Mutating a minibinder against a Fulvivirgaceae MarR-family transcriptional regulator

Target sequence: MLYSIRDVYRIKNIDIEPNWHFVFLILKDHKTRTMSEMAEAFQLSQPAVVKIINKMKKRGYIDIVQDGHDNRKRQLRLSKKAVDLLPMFETIWSAGQLSIRQMLQDNEQFLAELESLEQQLQHKSFNERILTNLKCQEK

Starting binder, 69 residues: SEKKKEVIEKLNQAQRVLRKKGKDTKEAKKIKKALKKIGKILKNENISDEILDFLEDMLIFLLQEIFEN

Computed backbone of the complex, before any changes:
Amino acid sequence: MLYSIRDVYRIKNIDIEPNWHFVFLILKDHKTRTMSEMAEAFQLSQPAVVKIINKMKKRGYIDIVQDGHDNRKRQLRLSKKAVDLLPMFETIWSAGQLSIRQMLQDNEQFLAELESLEQQLQHKSFNERILTNLKCQEK
Amino acid sequence: SEKKKEVIEKLNQAQRVLRKKGKDTKEAKKIKKALKKIGKILKNENISDEILDFLEDMLIFLLQEIFEN
Repeated sequence: MLYSIRDVYRIKNIDIEPNWHFVFLILKDHKTRTMSEMAEAFQLSQPAVVKIINKMKKRGYIDIVQDGHDNRKRQLRLSKKAVDLLPMFETIWSAGQLSIRQMLQDNEQFLAELESLEQQLQHKSFNERILTNLKCQEK
Repeated sequence: SEKKKEVIEKLNQAQRVLRKKGKDTKEAKKIKKALKKIGKILKNENISDEILDFLEDMLIFLLQEIFEN
């Protein structure tokens, strides 16, 4: 049985989805953004961004500042819930980034490691690597 | 499969963000090479969902690396 970062979220009782990641990255500077600005920053279609934002809002992570009747001009910001939880999320994301940097550091064998990826996942899943690096970061 | 299509779309997104940043650092070149190799892997017909999940996670964190650097 293999695990992903979604499984790390489940183990830690965190109710965010992996594809919400970049919304937090943009909005953590406490400035508001429109749907159009989000779409441009991430090179996504506006419908894709709207879908993500609606899920995040439903789960209490996004506040929308009403700007008249034009939904494209609505301003988005992190909710208080999101701001309060962000340090915990960033600890997990830093462990994920460290895991990727460790894999990229040996770039002569990067393709070979990707080709043998199933064997690595059988012995130590990516979520286990994230959890191991989280323990190294604690203190 | 639908999962494979989602991972390919995330790869294309990562490539577009990297191109928009326009950086030519050693770090950007490593990420570009990694994205190209992921694309080559994704051309295989018999990729397990477990590999697809890992590639998606890798792309999420590569995107963060691109965005923050």

The site on the regulator is mostly helical. Binder helix 3 lies against target I5, H21, W93, Q97 and I100, helix 2 meets target F110, L111 and L114, and helix 1 reaches target E40 to L44. All structures and outcomes here are computed predictions, plausible but untested by experiment.

Each variant is built on the best design so far, the incumbent, and compared with it. Mutations carry forward only when a variant becomes the incumbent. Residues belong to the binder unless marked as the target's.

Predicted consequence of K20->E/A34->P/E50->L: greatly weakened binding. K20 forms a salt bridge with target E40, and glutamate replaces that attraction with like charges. Proline may also disrupt helix 2, while position 50 moves from target L2 to Y3. Repulsion and helix strain are both plausible causes.

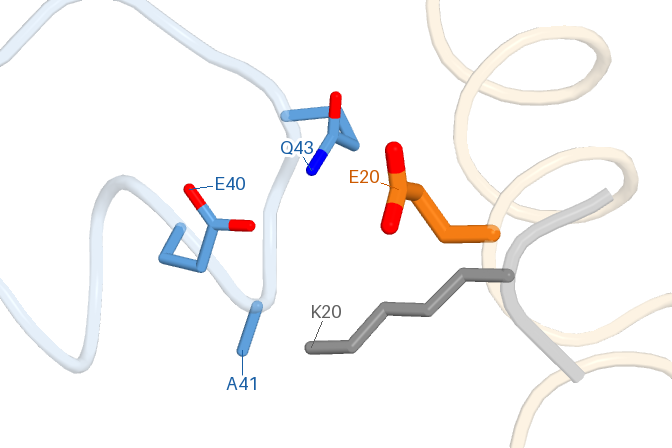
K20->E beside target E40, A41 and Q43, with the old side chain gray, the new one orange and target residues blue. Only one of the repeated predictions is pictured each time, with dashes for its possible hydrogen bonds; the text goes by what most predictions agree on, which may be fewer bonds.

What K20->A/I41->Q/Q64->D does, basically, is reduce predicted binding. A20 gives up the bridge to target E40, and Q41 sets a polar group against target L114. The shorter D64 keeps a hydrogen bond to target H21 but loses one to target Q97, along with contact with target L25. Their shares of the loss cannot be separated.

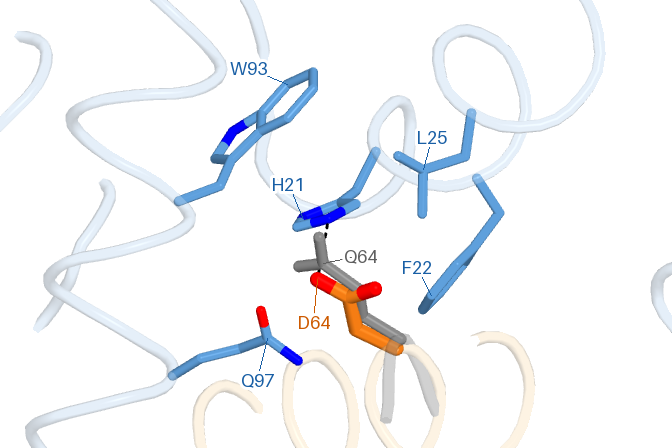
Q64->D among target H21, F22, L25, W93 and Q97.

The K30->R/I51->D/L63->M variant looks, as modelled, like a better binder than the incumbent, and replaces it. Neither K30 nor L63 has a steady partner. R30 now hydrogen-bonds to the backbone of target L104 and touches target N107, while M63 meets the ring of target F22. These additions apparently outweigh the loss of I51's packing against target L117 and E118.

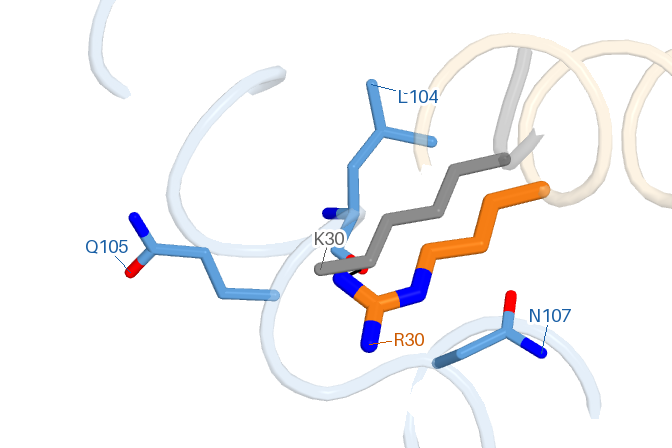
K30->R beside target L104, Q105 and N107.

Within the binder, the K3->E/D51->E/E65->A change decreases predicted affinity for the target. E3 removes a positive charge near target R6, and E51 reaches target L117. Alanine, however, forfeits E65's salt bridge with target R101 and hydrogen bond to target Q97, the likeliest source of the decline.

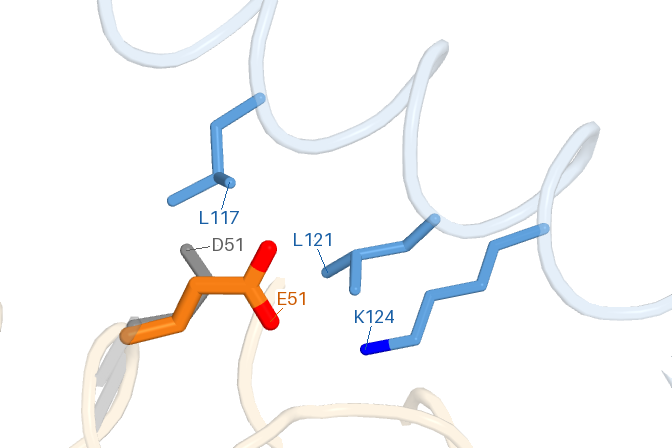
D51->E beside target L117, L121 and K124.

It would seem that I38->G/D57->W/F61->R leaves computed affinity far lower. F61 fills a largely nonpolar pocket lined by target I5, H21, W93, G96 and I100. Arginine abandons those contacts and sits near the like charge of target R101. W57 picks up part of the pocket, apparently without compensating, and glycine may loosen helix 2.

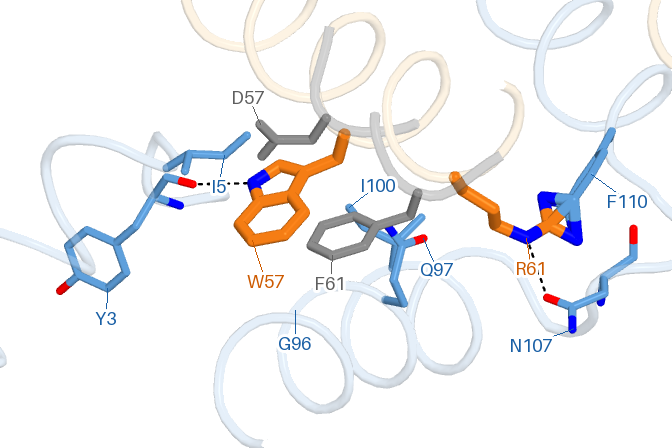
F61->R and D57->W with target residues including I5, Q97, I100 and F110.

Predicted consequence of K20->V/D57->S/F67->L: strengthened binding, making this the incumbent. S57 keeps the hydrogen bond to the backbone of target I5 without aspartate's charge, which may make it easier to bury. Position 67 trades target I26 for F22. V20 rests on target Q43 and loses the bridge to target E40, so that bridge appears dispensable here.

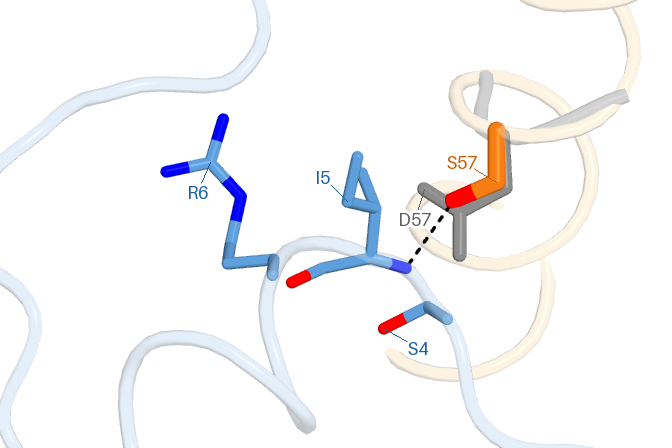
D57->S beside target S4, I5 and R6.

What V20->A/N44->D/I60->Y does is sharply reduce predicted binding. Positions 20 and 44 keep their partners, target Q43 and L121. I60 lies against target P18 and H21, whereas tyrosine leaves the histidine and extends to target N19 and F22. The ring may be too bulky for this spot.

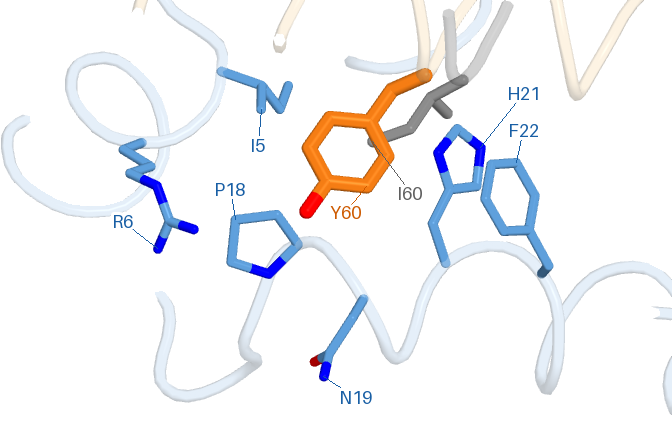
I60->Y with target residues including P18, N19, H21 and F22.

The V20->A/E27->L/I60->Y variant looks like a far worse binder than the incumbent in the prediction. L27 gains contact with target L104, and Y60 hydrogen-bonds to the backbone of target N19, but position 60 again loses target H21. Added contacts do not guarantee a better fit. A20, which only grazes target Q43, also recurs, so tyrosine cannot take sole blame.

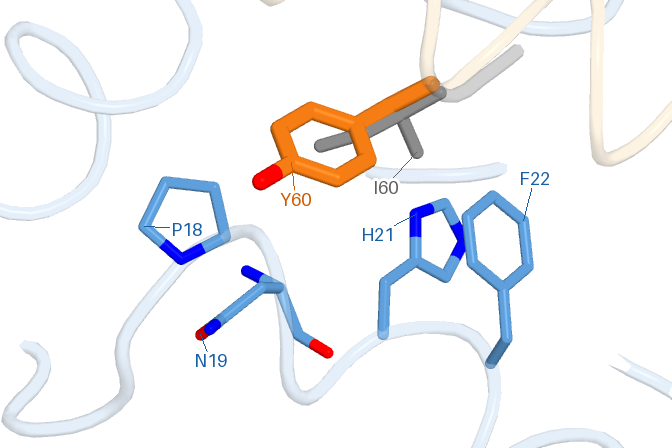
I60->Y beside target P18, N19, H21 and F22.

The I41->Y/D53->T change decreases the binder's modelled affinity. I41 spans target L114, L117 and E118, of which tyrosine retains only L117. T53 touches target S4 but gives up a salt bridge with target R6. Either loss could matter, as could R30's release of target L104 and N107.

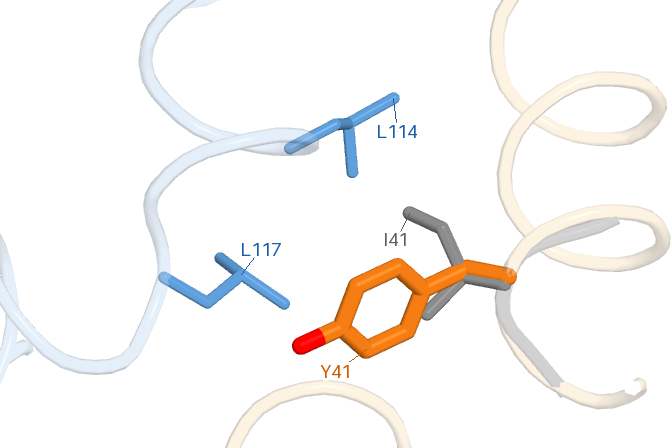
I41->Y near target L114 and L117, with the old binder laid onto the new pose.

It would seem that R16->L/I47->R/D53->R leaves predicted affinity much lower. Leucine cannot make R16's hydrogen bond to the backbone of target Q43, R47 loses the packing against target L121, and R53 reverses the charge that pairs with target R6. The binder shifts, perhaps because three separate anchors go at once.

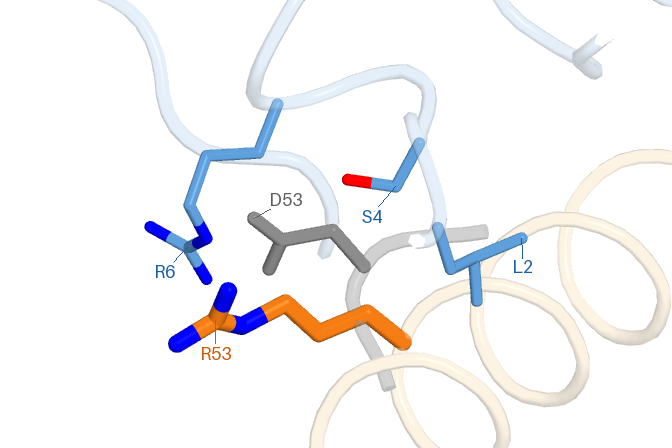
D53->R near target L2, S4 and R6.

Expected consequence of I41->Q/K43->E/Q64->D: weakened binding. Position 43 has no lasting contact before or after. Q41 only brushes the surface around target L114 that isoleucine covers, and D64 again falls short of target L25. This second setback with Q41 and D64 suggests that at least one fits poorly.

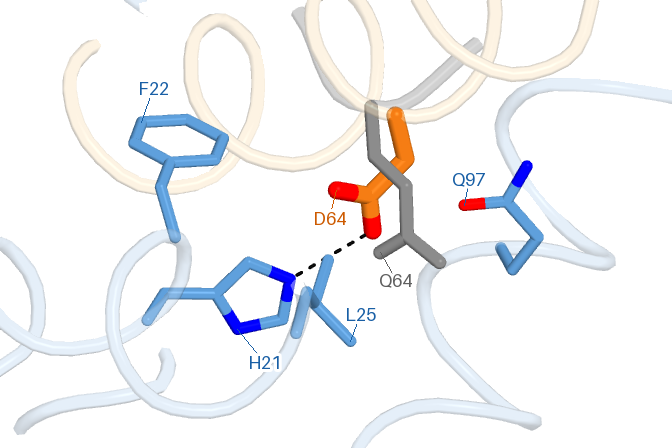
Q64->D beside target H21, F22, L25 and Q97.

What N46->F/E56->L/F61->A does is severely reduce predicted binding. The variant cannot be placed reliably on the target, so its contacts are unknown. In the incumbent, N46 touches target K124, E56 pairs with target R6, and F61 fills the pocket by target W93. Emptying that pocket and removing the salt bridge are reasonable suspects.

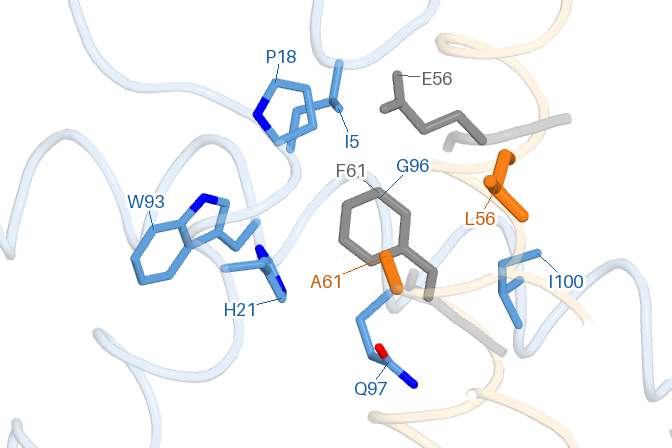
F61->A and E56->L near target residues including I5, P18, W93 and I100, with the variant laid onto the earlier design's pose.

The K10->F/I41->K/I60->Y variant is modelled as a far worse binder than the incumbent. F10 exchanges a hydrogen bond to target N19 for contact with target F22, K41 leaves the target's leucine patch, and the binder moves. Y60 once more misses target H21. Its poor showing even with V20 intact strengthens the case against tyrosine, though it is never tested alone.

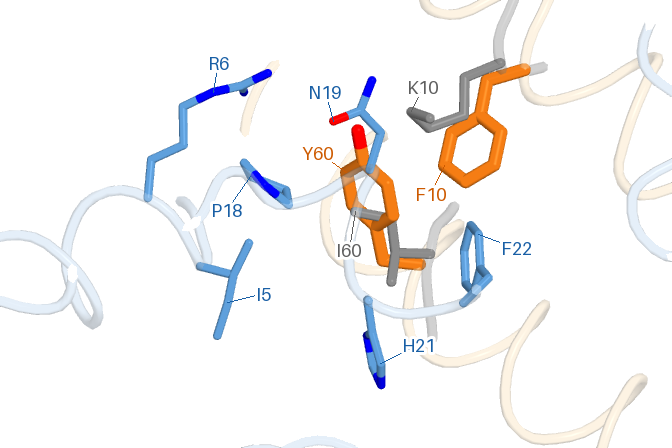
I60->Y and K10->F with target residues including P18, N19, H21 and F22.

Within the binder, the I31->V/D53->N/F61->H change leaves predicted affinity about the same, and the incumbent stays. V31 still touches target L104, while N53 loses the bridge to target R6. H61 retains most of phenylalanine's pocket contacts and adds hydrogen bonding to target Q97, suggesting that another flat ring can serve here.

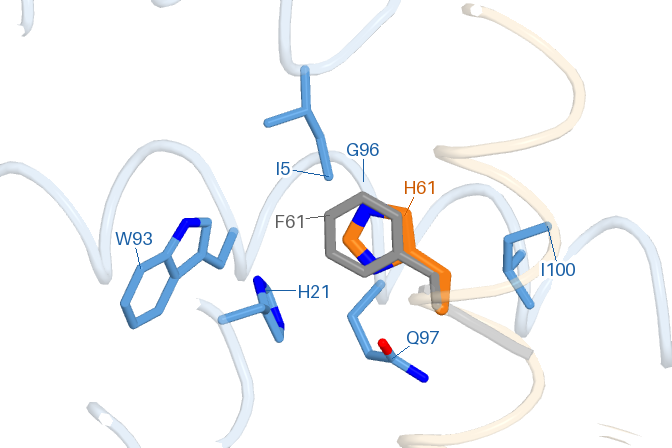
F61->H among target I5, H21, W93, G96, Q97 and I100.

It would seem that I31->M/K33->W/N46->E leaves computed affinity lower. M31 keeps target L104, W33 keeps target L111 and adds F110, and position 46 moves from target K124 to S125. Some packing is lost elsewhere, including I38 against target L114, but the contacts offer no clear explanation.

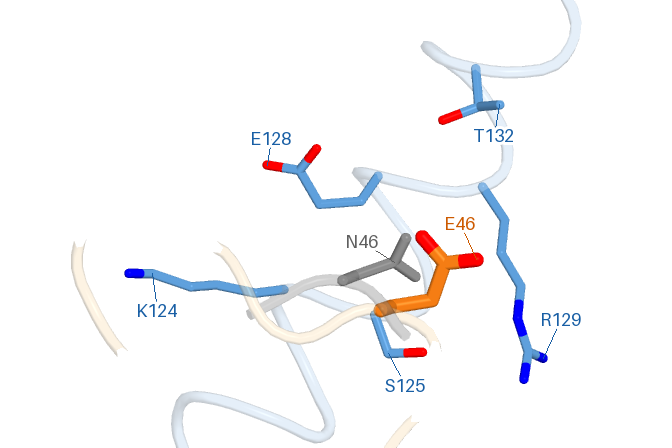
N46->E near target K124, S125, E128, R129 and T132.

Predicted consequence of Q13->F/E56->K/E68->R: much weaker binding. F13 loses glutamine's hydrogen bond to the backbone of target F42. K56 and R68 turn salt bridges with target R6 and R101, respectively, into encounters between positive charges. Repulsion probably compounds the lost bond.

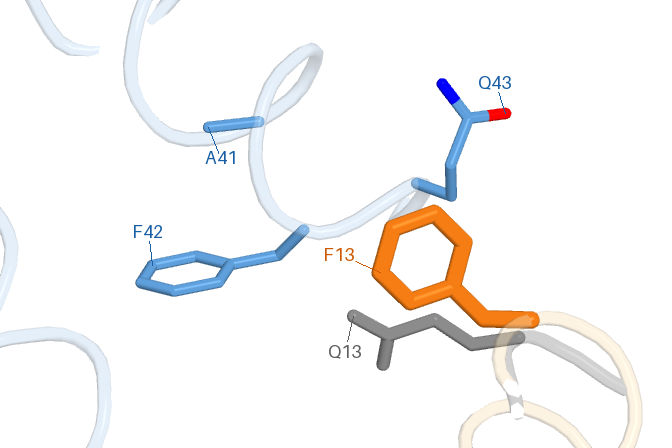
Q13->F near target A41, F42 and Q43, with the old binder laid onto the new pose.

What K3->E/E68->F does, basically, is boost predicted binding, and this variant becomes the incumbent. F68 trades a salt bridge with target R101 for packing against target F22, L25 and I26, a hydrophobic patch suited to an aromatic ring. E3 has no steady partner but removes a like charge near target R6. Both may help, although the new packing is the more visible gain.

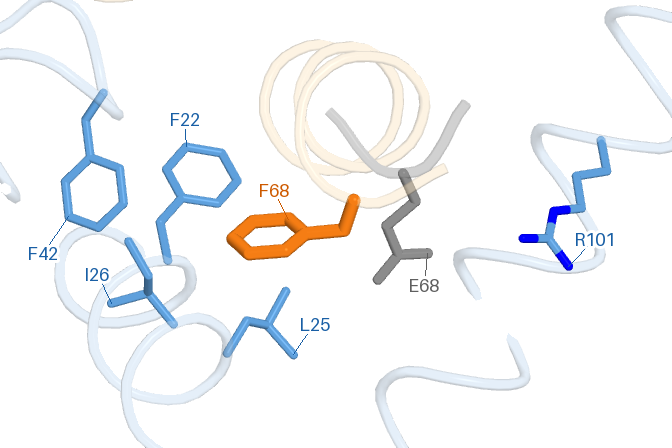
E68->F with target F22, L25, I26, F42 and R101.

This last incumbent is the best design overall and is predicted to bind far better than the start. It carries K3->E/K20->V/K30->R/I51->D/D57->S/L63->M/F67->L/E68->F.

Final sequence: SEEKKEVIEKLNQAQRVLRVKGKDTKEAKRIKKALKKIGKILKNENISDEDLDFLESMLIFLMQEILFN

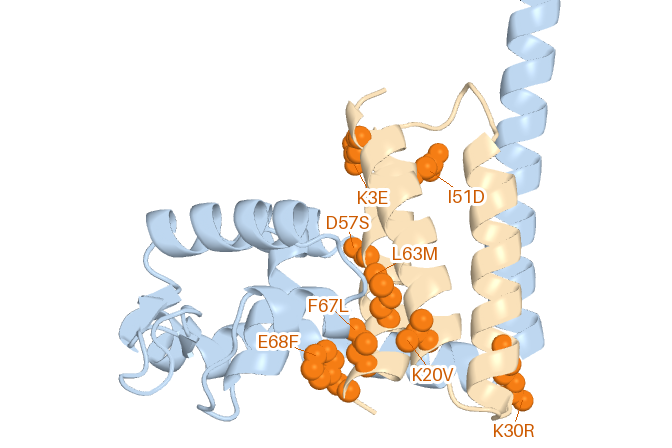
The final complex, with the target pale blue, the binder pale orange and side chains that differ from the start as orange spheres.

Because every variant combines mutations, preferences at single positions remain inferences. The predictions favor a mostly hydrophobic face on helix 3: a flat ring at 61 in the pocket by target W93 and I100, isoleucine at 60 against target P18 and H21, and M63, L67 and F68 around target F22. On helix 2, they favor isoleucine at 41 against target L114 and L117.

Around that core, they favor hydrogen bonds to the target backbone from Q13, R16, R30 and S57, glutamine at 64 to reach both target H21 and L25, and acids at 53, 56 and 65 facing target R6 and R101. They disfavor tyrosine at 60, alanine or arginine at 61, polar or bulky replacements at 41, proline or glycine within helix 2, and like charges beside target R6, E40 or R101.